The target is a four helix bundle protein from Chitinophagaceae.

Target sequence: MFLKLNHQKLDVYDASQRLVFECYKLCKSLPPEERFGMISQVRRAALSIHLNISEGASRKSQTERKRYYEIARGSIVELDASLDVANSLNYIRKEDISDLGKAIIRCFQILSGLMR

Starting minibinder sequence: MVDLPPEEIGKRFIETVAESPEKAFKIFKKVLAQVNSKEEIFGYVLKHGNKEAMELFFDVLLDVN

Folding the sequences together gives this model.
């Protein structure tokens, strides 16, 4: 029980670091005119995910941890929605961002487990 | 600086941001263009930096070709 929870906290932290790096790679594929639009939005969502996961991991109270993890998970949903828009605008193809997709799914699944 | 370990590059980035974000941007744009360890360096900044350092590192990476 305790070892499983500790592994999940480490796993989600590592996944969030990977997610941030994958978001940077995504942003390199976006056109420069999106610098203050979609690029700014993706950057903020990515850092929000990582910062809130890091903050939640430092909390001893389960109630406090859940609060931060909820924010992080909401930011993941916002990021995923931004990817839908990027795809609709033909900035990206889904197959070209599969590593980001894996990181998104991984973070979302672990956070959902930690919040139960 | 480009031949330093990723964690030392990350440490120097964080220190330079604390001194002058503009200096950090100029210096590390050149450094990051020349290294293959961008992900490891970013990992160090994400682990040890404050929000300003994380945001600036992301922006430096965006500016690097």
């Amino acid at each position: 029980m305790f070892l499983k929870l500790n592994h999940q906290k480490l796993d989600v932290y590592d996944a969030s670091q990977r997610l941030v790096f994958e978001c940077y790679k995504l942003c390199k594929s976006l056109p420069p005119e999106e610098r203050f639009g979609m690029i700014s939005q993706v950057r903020r969502a990515a850092l929000s995910i990582h910062l809130n996961i890091s903050e939640g991991a430092s909390r001893k109270s389960q109630t406090e941890r859940k609060r931060y993890y909820e924010i992080a998970r909401g930011s993941i949903v916002e990021l995923d929605a931004s990817l839908d828009v990027a795809n609709s605008l033909n900035y990206i193809r889904k197959e070209d961002i599969s590593d980001l997709g894996k990181a998104i799914i991984r973070c979302f699944q672990i956070l959902s487990g930690l919040m139960r | 600086m480009v031949d330093l370990p990723p964690e030392e590059i990350g440490k120097r980035f964080i220190e330079t941001v604390a001194e002058s974000p503009e200096k950090a941007f100029k210096i590390f744009k050149k450094v990051l263009a020349q290294v293959n360890s961008k992900e490891e360096i970013f990992g160090y900044v994400l682990k040890h930096g404050n929000k300003e350092a994380m945001e600036l590192f992301f922006d430096v990476l965006l500016d690097v070709n």

Every structure and binding outcome described here is a computational prediction, not a measurement.

In the first trial, F42W/L61F appears to impair predicted binding severely. In the starting design, binder F42 on helix 3 rests against target V20, and binder L61 on helix 4 against target Y24. The variant cannot be placed on the target with confidence. Both new side chains are larger, so crowding is plausible, but neither can be singled out. The starting design remains the baseline.

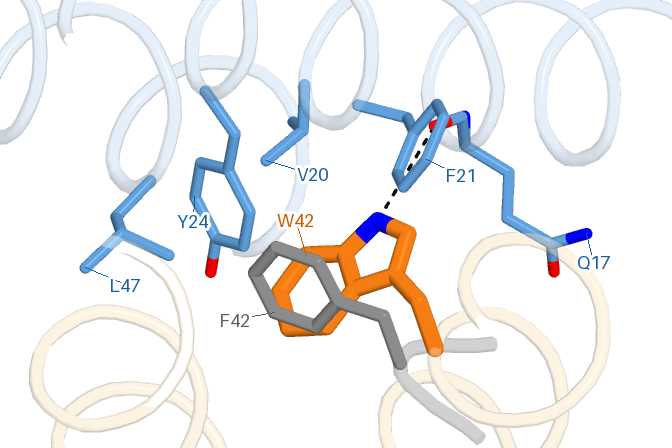
F42W is shown with the old side chain in gray, the new one in orange, and target Q17, V20, F21, Y24 and L47 in blue. In every panel, a dashed line is a polar contact in that particular model; a bond that most other predictions lack is treated as absent in the text.

In the L46D/K51N variant, predicted recognition of the target is far poorer. Binder L46 ordinarily lies against target Q17, V20 and H50, with a backbone hydrogen bond to H50, while binder K51 leans on target L51. No reliable pose emerges after the changes, which are dropped. Aspartate may be costly to bury where leucine sat, and asparagine lacks lysine's long hydrocarbon stem.

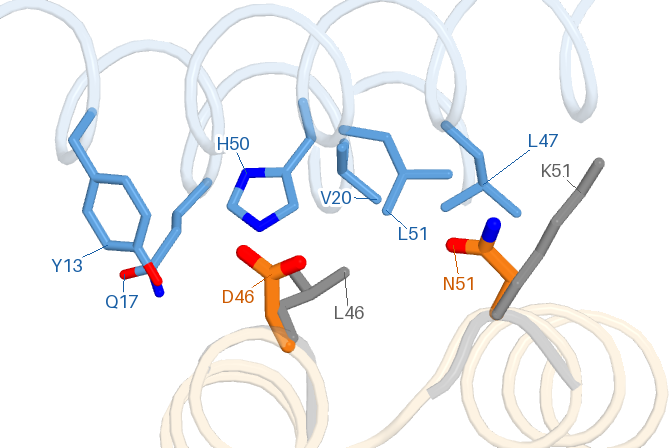
L46D/K51N is laid onto the earlier pose, beside target Y13, Q17, V20, L47, H50 and L51.

Our model suggests that L61A hinders recognition of the target. Alanine still touches target Y24, and binder F42 and L62 now reach that ring too, but binder V64 loses its backbone hydrogen bond to target K28. The added packing may not repay the loss of that bond and of leucine's bulk. The baseline stands.

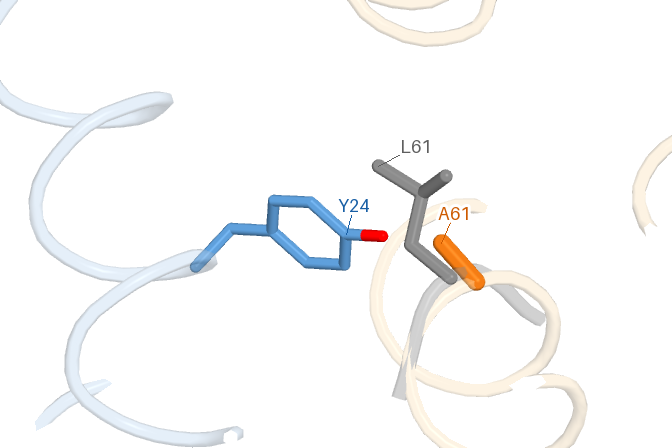
L61A is shown beside target Y24.

When K26R is introduced into the baseline, predicted binding holds steady. This position on binder helix 2 makes no lasting contact with the target as either lysine or arginine, and the positive charge is preserved. The change is not kept.

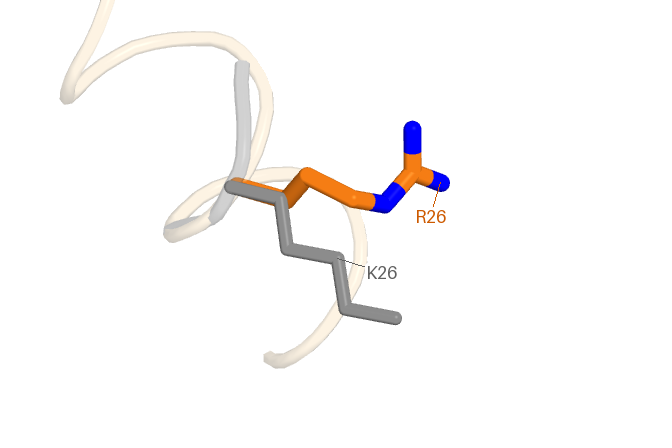
K26R is shown with no target residue close enough to draw.

The K38L/L61A variant is predicted to bind more tightly than the baseline. Binder K38, on helix 3, only grazes target F21 and Y24, whereas leucine settles against Y24. Binder A61 touches the same tyrosine and adds a backbone hydrogen bond to it. Binder F42 and L62 also close around the ring, and L62 gains contact with target K28. Because L61A alone is unfavorable, the comparison credits K38L, at least alongside A61, probably for completing a nonpolar cradle around the tyrosine. Both changes enter the baseline.

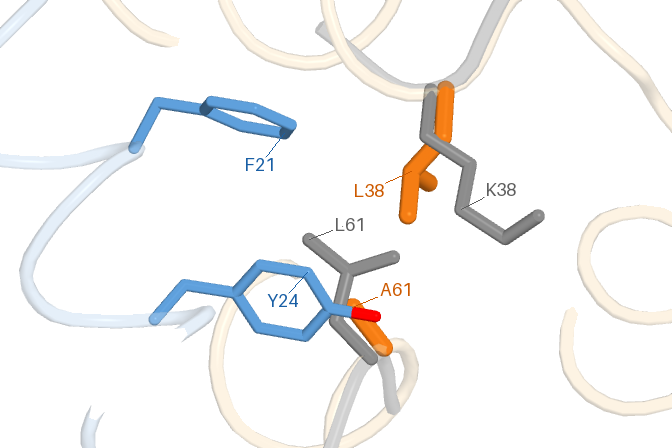
K38L/L61A is shown with target F21 and Y24.

E55D/F58Y appears to weaken modelled binding greatly. Binder F58 sits on helix 4 among target V20, Y24, C27 and R43, and binder E55 lies against target L47. The variant has no dependable pose and is discarded. Tyrosine may push a hydroxyl into a largely nonpolar pocket, or the shorter aspartate may give up useful packing, and the trial does not separate the two.

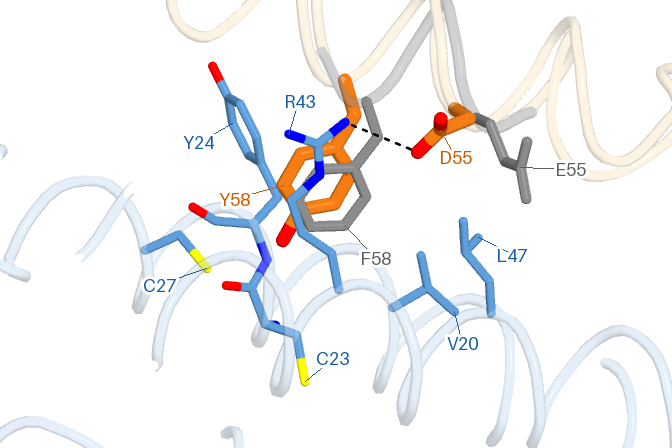
E55D/F58Y is shown with target V20, C23, Y24, C27, R43 and L47.

In the L38I/G43K variant, computed recognition is better. Isoleucine retains leucine's contact with target Y24. Binder K43 keeps the backbone hydrogen bond that glycine made to target Q17, but brings a positive charge near target R18, which would normally be unfavorable. These contacts do not explain the gain, although lysine favors a helix more than glycine does and may steady helix 3. The pair is carried forward together.

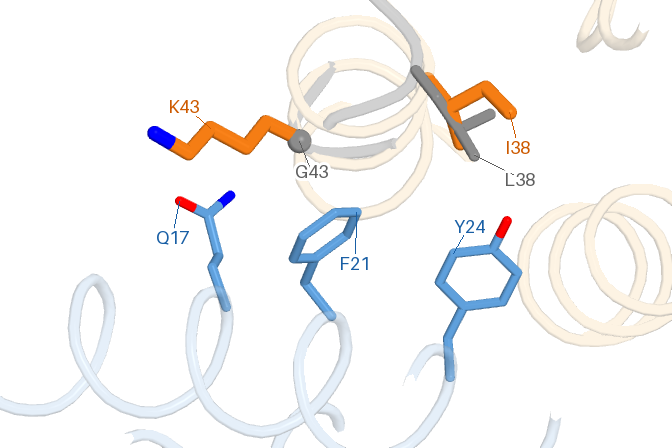
L38I/G43K is shown with target Q17, F21 and Y24.

Our model suggests that N36D has little effect on recognition. The residue lies in a binder loop, where neither the amide nor the acid engages the target consistently. The baseline keeps asparagine.

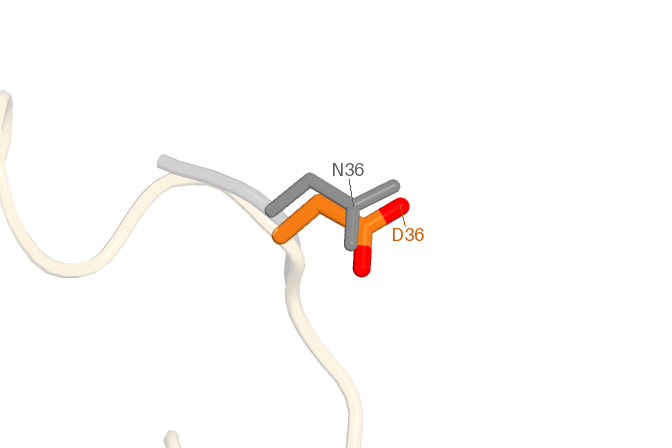
N36D is shown with no target residue near enough to appear.

When V64A is introduced into the baseline, predicted binding improves. Binder V64, at the end of helix 4, makes a backbone hydrogen bond to target K28, while alanine has no persistent target contact. The contacts therefore leave the result unexplained. Alanine's greater preference for helices is one possible reason, and the change joins the baseline.

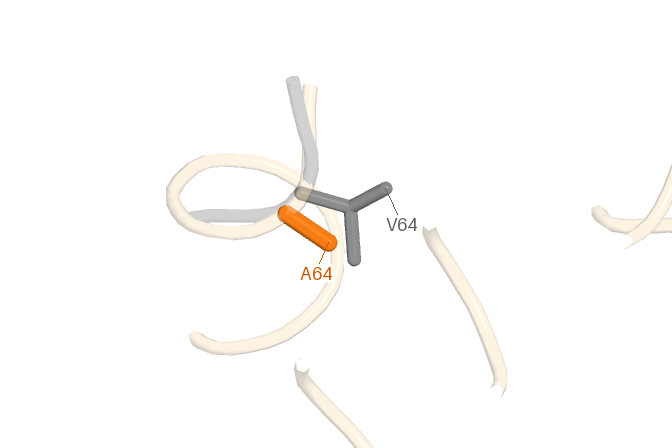
V64A is shown with no target residue within drawing range.

The E39I/L46F variant is expected to bind far less tightly than the baseline. Binder E39 forms a salt bridge with target R18 and rests on target F21, and isoleucine keeps only the latter contact. Phenylalanine at binder position 46 still meets target V20 and H50, but trades target Q17 for L47 and a backbone hydrogen bond to Y13. Along binder helix 4, M54, F58 and D59 lose their packing against target L47, C23 and R43, respectively. The missing charge pair, the bulky ring or both may unsettle the fit, and neither change is kept.

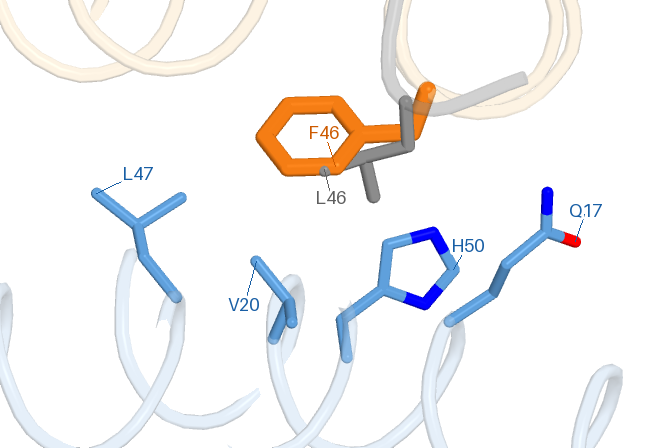
L46F is shown with target Q17, V20, L47 and H50.

L62P appears to impair computed binding sharply. Binder L62 spans target Y24, C27 and K28, whereas proline offers only a backbone hydrogen bond to Y24. One turn away, binder F58 loses target C23 and C27 and picks up L47. Proline lacks the amide hydrogen that a helix relies on, so it may distort helix 4 as well as removing leucine's packing. Leucine stays.

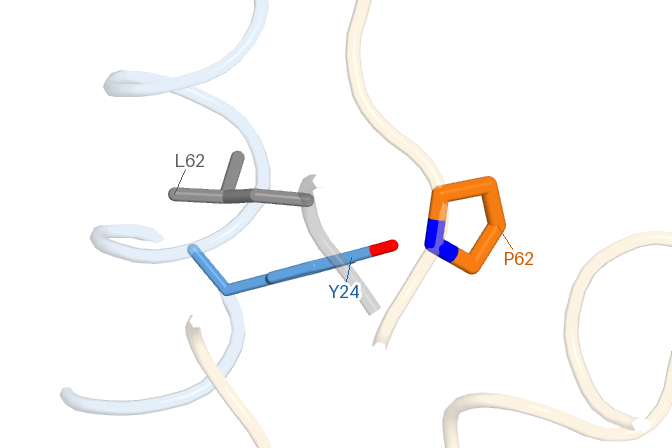
L62P is shown beside target Y24, with the old binder laid onto the new pose.

In the I38Y/E39Q variant, predicted recognition is much poorer. Tyrosine at binder position 38 still lies against target Y24, but binder F42 leaves that ring for target F21. Neutral glutamine gives up the salt bridge to target R18 and only brushes F21. Binder L46 and F58 also lose target Q17 and C23, respectively. Crowding by the new ring and looser contact at position 39 could each contribute. The baseline is unchanged.

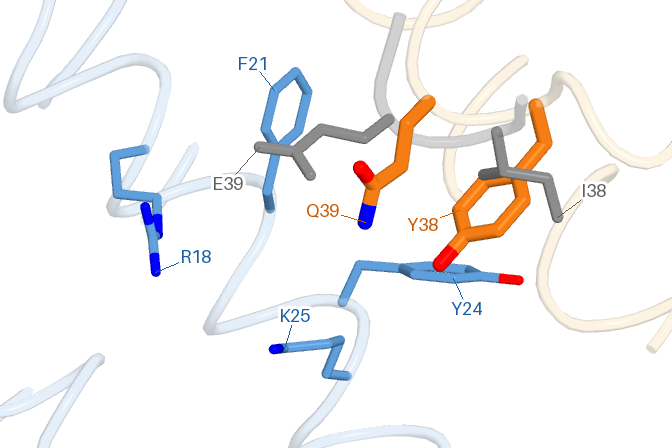
I38Y/E39Q is shown with target R18, F21, Y24 and K25.

Our model suggests that F42Y/F58I strongly hinders recognition. Binder position 42 moves from target V20 and Y24 to Q17, F21 and H50, where tyrosine forms a hydrogen bond with the histidine. Isoleucine at binder position 58 keeps target V20 and Y24 and adds F21, but no longer reaches C23, C27 or R43. The whole binder shifts, taking its I38 off target Y24 and its E39 off target R18 and F21. The two phenylalanines may together set the alignment of the helices, and both are retained.

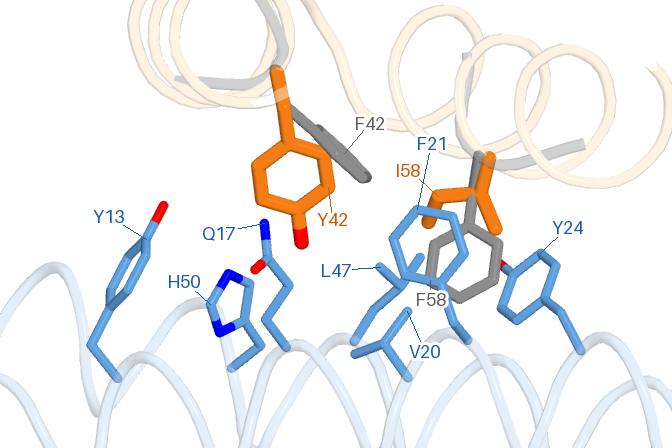
F42Y/F58I is shown with the old binder laid onto the new pose, among target residues including Q17, V20, F21, Y24 and H50.

When E55W/L62Y is introduced into the baseline, modelled binding declines. Tryptophan extends glutamate's contact with target L47 to R43 and R44. Tyrosine keeps target C27 and K28 and reaches R35 and I39, but lets go of Y24. Binder D63 gains a salt bridge to target R35, yet binder M54, F58 and D59 each lose some packing. The large rings seem to win peripheral contacts at the expense of the central fit, and they are not adopted.

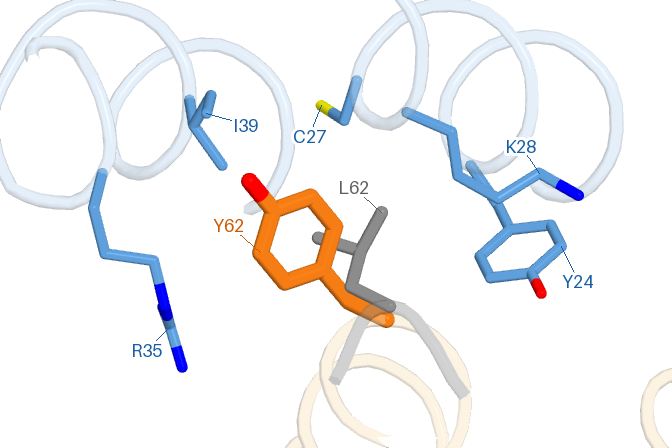
L62Y is shown with target Y24, C27, K28, R35 and I39.

The E39K/F42M variant is predicted to bind about as tightly as the baseline. Lysine forfeits the salt bridge to target R18 but still lies along target F21. Flexible, nonpolar methionine covers target V20 and Y24 as phenylalanine does, and adds F21. The salt bridge thus seems dispensable here, though methionine may be offsetting its loss. The baseline stays as it is.

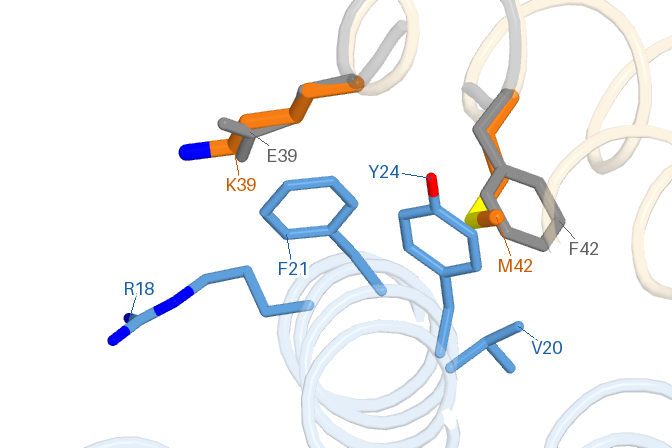
E39K/F42M is shown with target R18, V20, F21 and Y24.

K43G/L46H appears to reduce predicted binding greatly. Binder K43 only skims target Q17 in this baseline, and glycine restores a backbone hydrogen bond there. Histidine preserves leucine's contacts with target V20 and H50 but loses Q17. Such modest differences hardly account for so large a decline. A polar ring in leucine's place or a more flexible helix 3 may be responsible, and the pair is set aside.

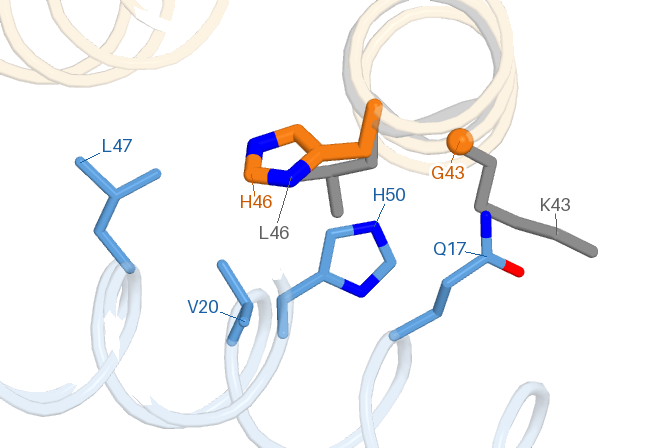
K43G/L46H is shown with target Q17, V20, L47 and H50.

The best design carries K38I/G43K/L61A/V64A relative to the start. It is predicted to bind far better than the starting design, and its interface is modelled with confidence.

Final sequence: MVDLPPEEIGKRFIETVAESPEKAFKIFKKVLAQVNSIEEIFKYVLKHGNKEAMELFFDVALDAN

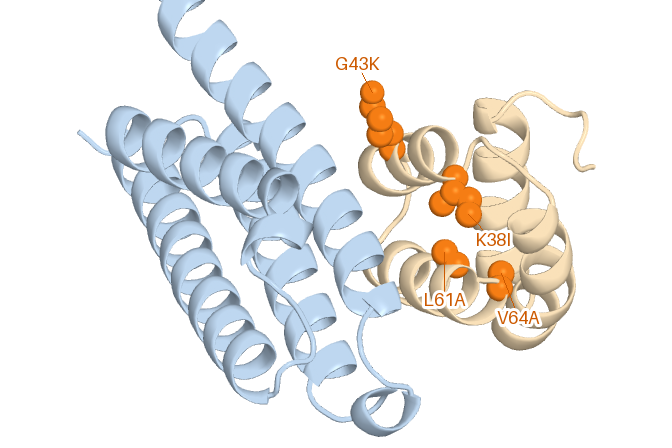
The final complex is shown with the target in pale blue, the binder in pale orange, and the side chains that differ from the start as orange spheres.

The predictions favor a binder that surrounds target Y24 with nonpolar side chains: isoleucine or leucine at position 38, phenylalanine at 42 and leucine at 62. Alanine at 61 is favored only in company with an aliphatic residue at 38, and methionine at 42 is tolerated alongside E39K. Binder L46 covers target Q17, V20 and H50, binder M54 covers target L47, H50 and L51, and binder F58 fills the space among target V20, C23, Y24, C27 and R43. At the rim, binder D59 pairs with target R35 and R43, while the pairing of binder E39 with target R18 seems negotiable. Helix-favoring residues at binder positions 43 and 64 accompany gains despite little direct contact.

The predictions disfavor proline at binder position 62, and every variant that places a larger aromatic ring at the interface fares worse. So does every variant that replaces binder L46 or F58, although each also carries a second change. On this evidence, the favored design keeps those two anchors and presents closely fitting nonpolar side chains on unbroken helices.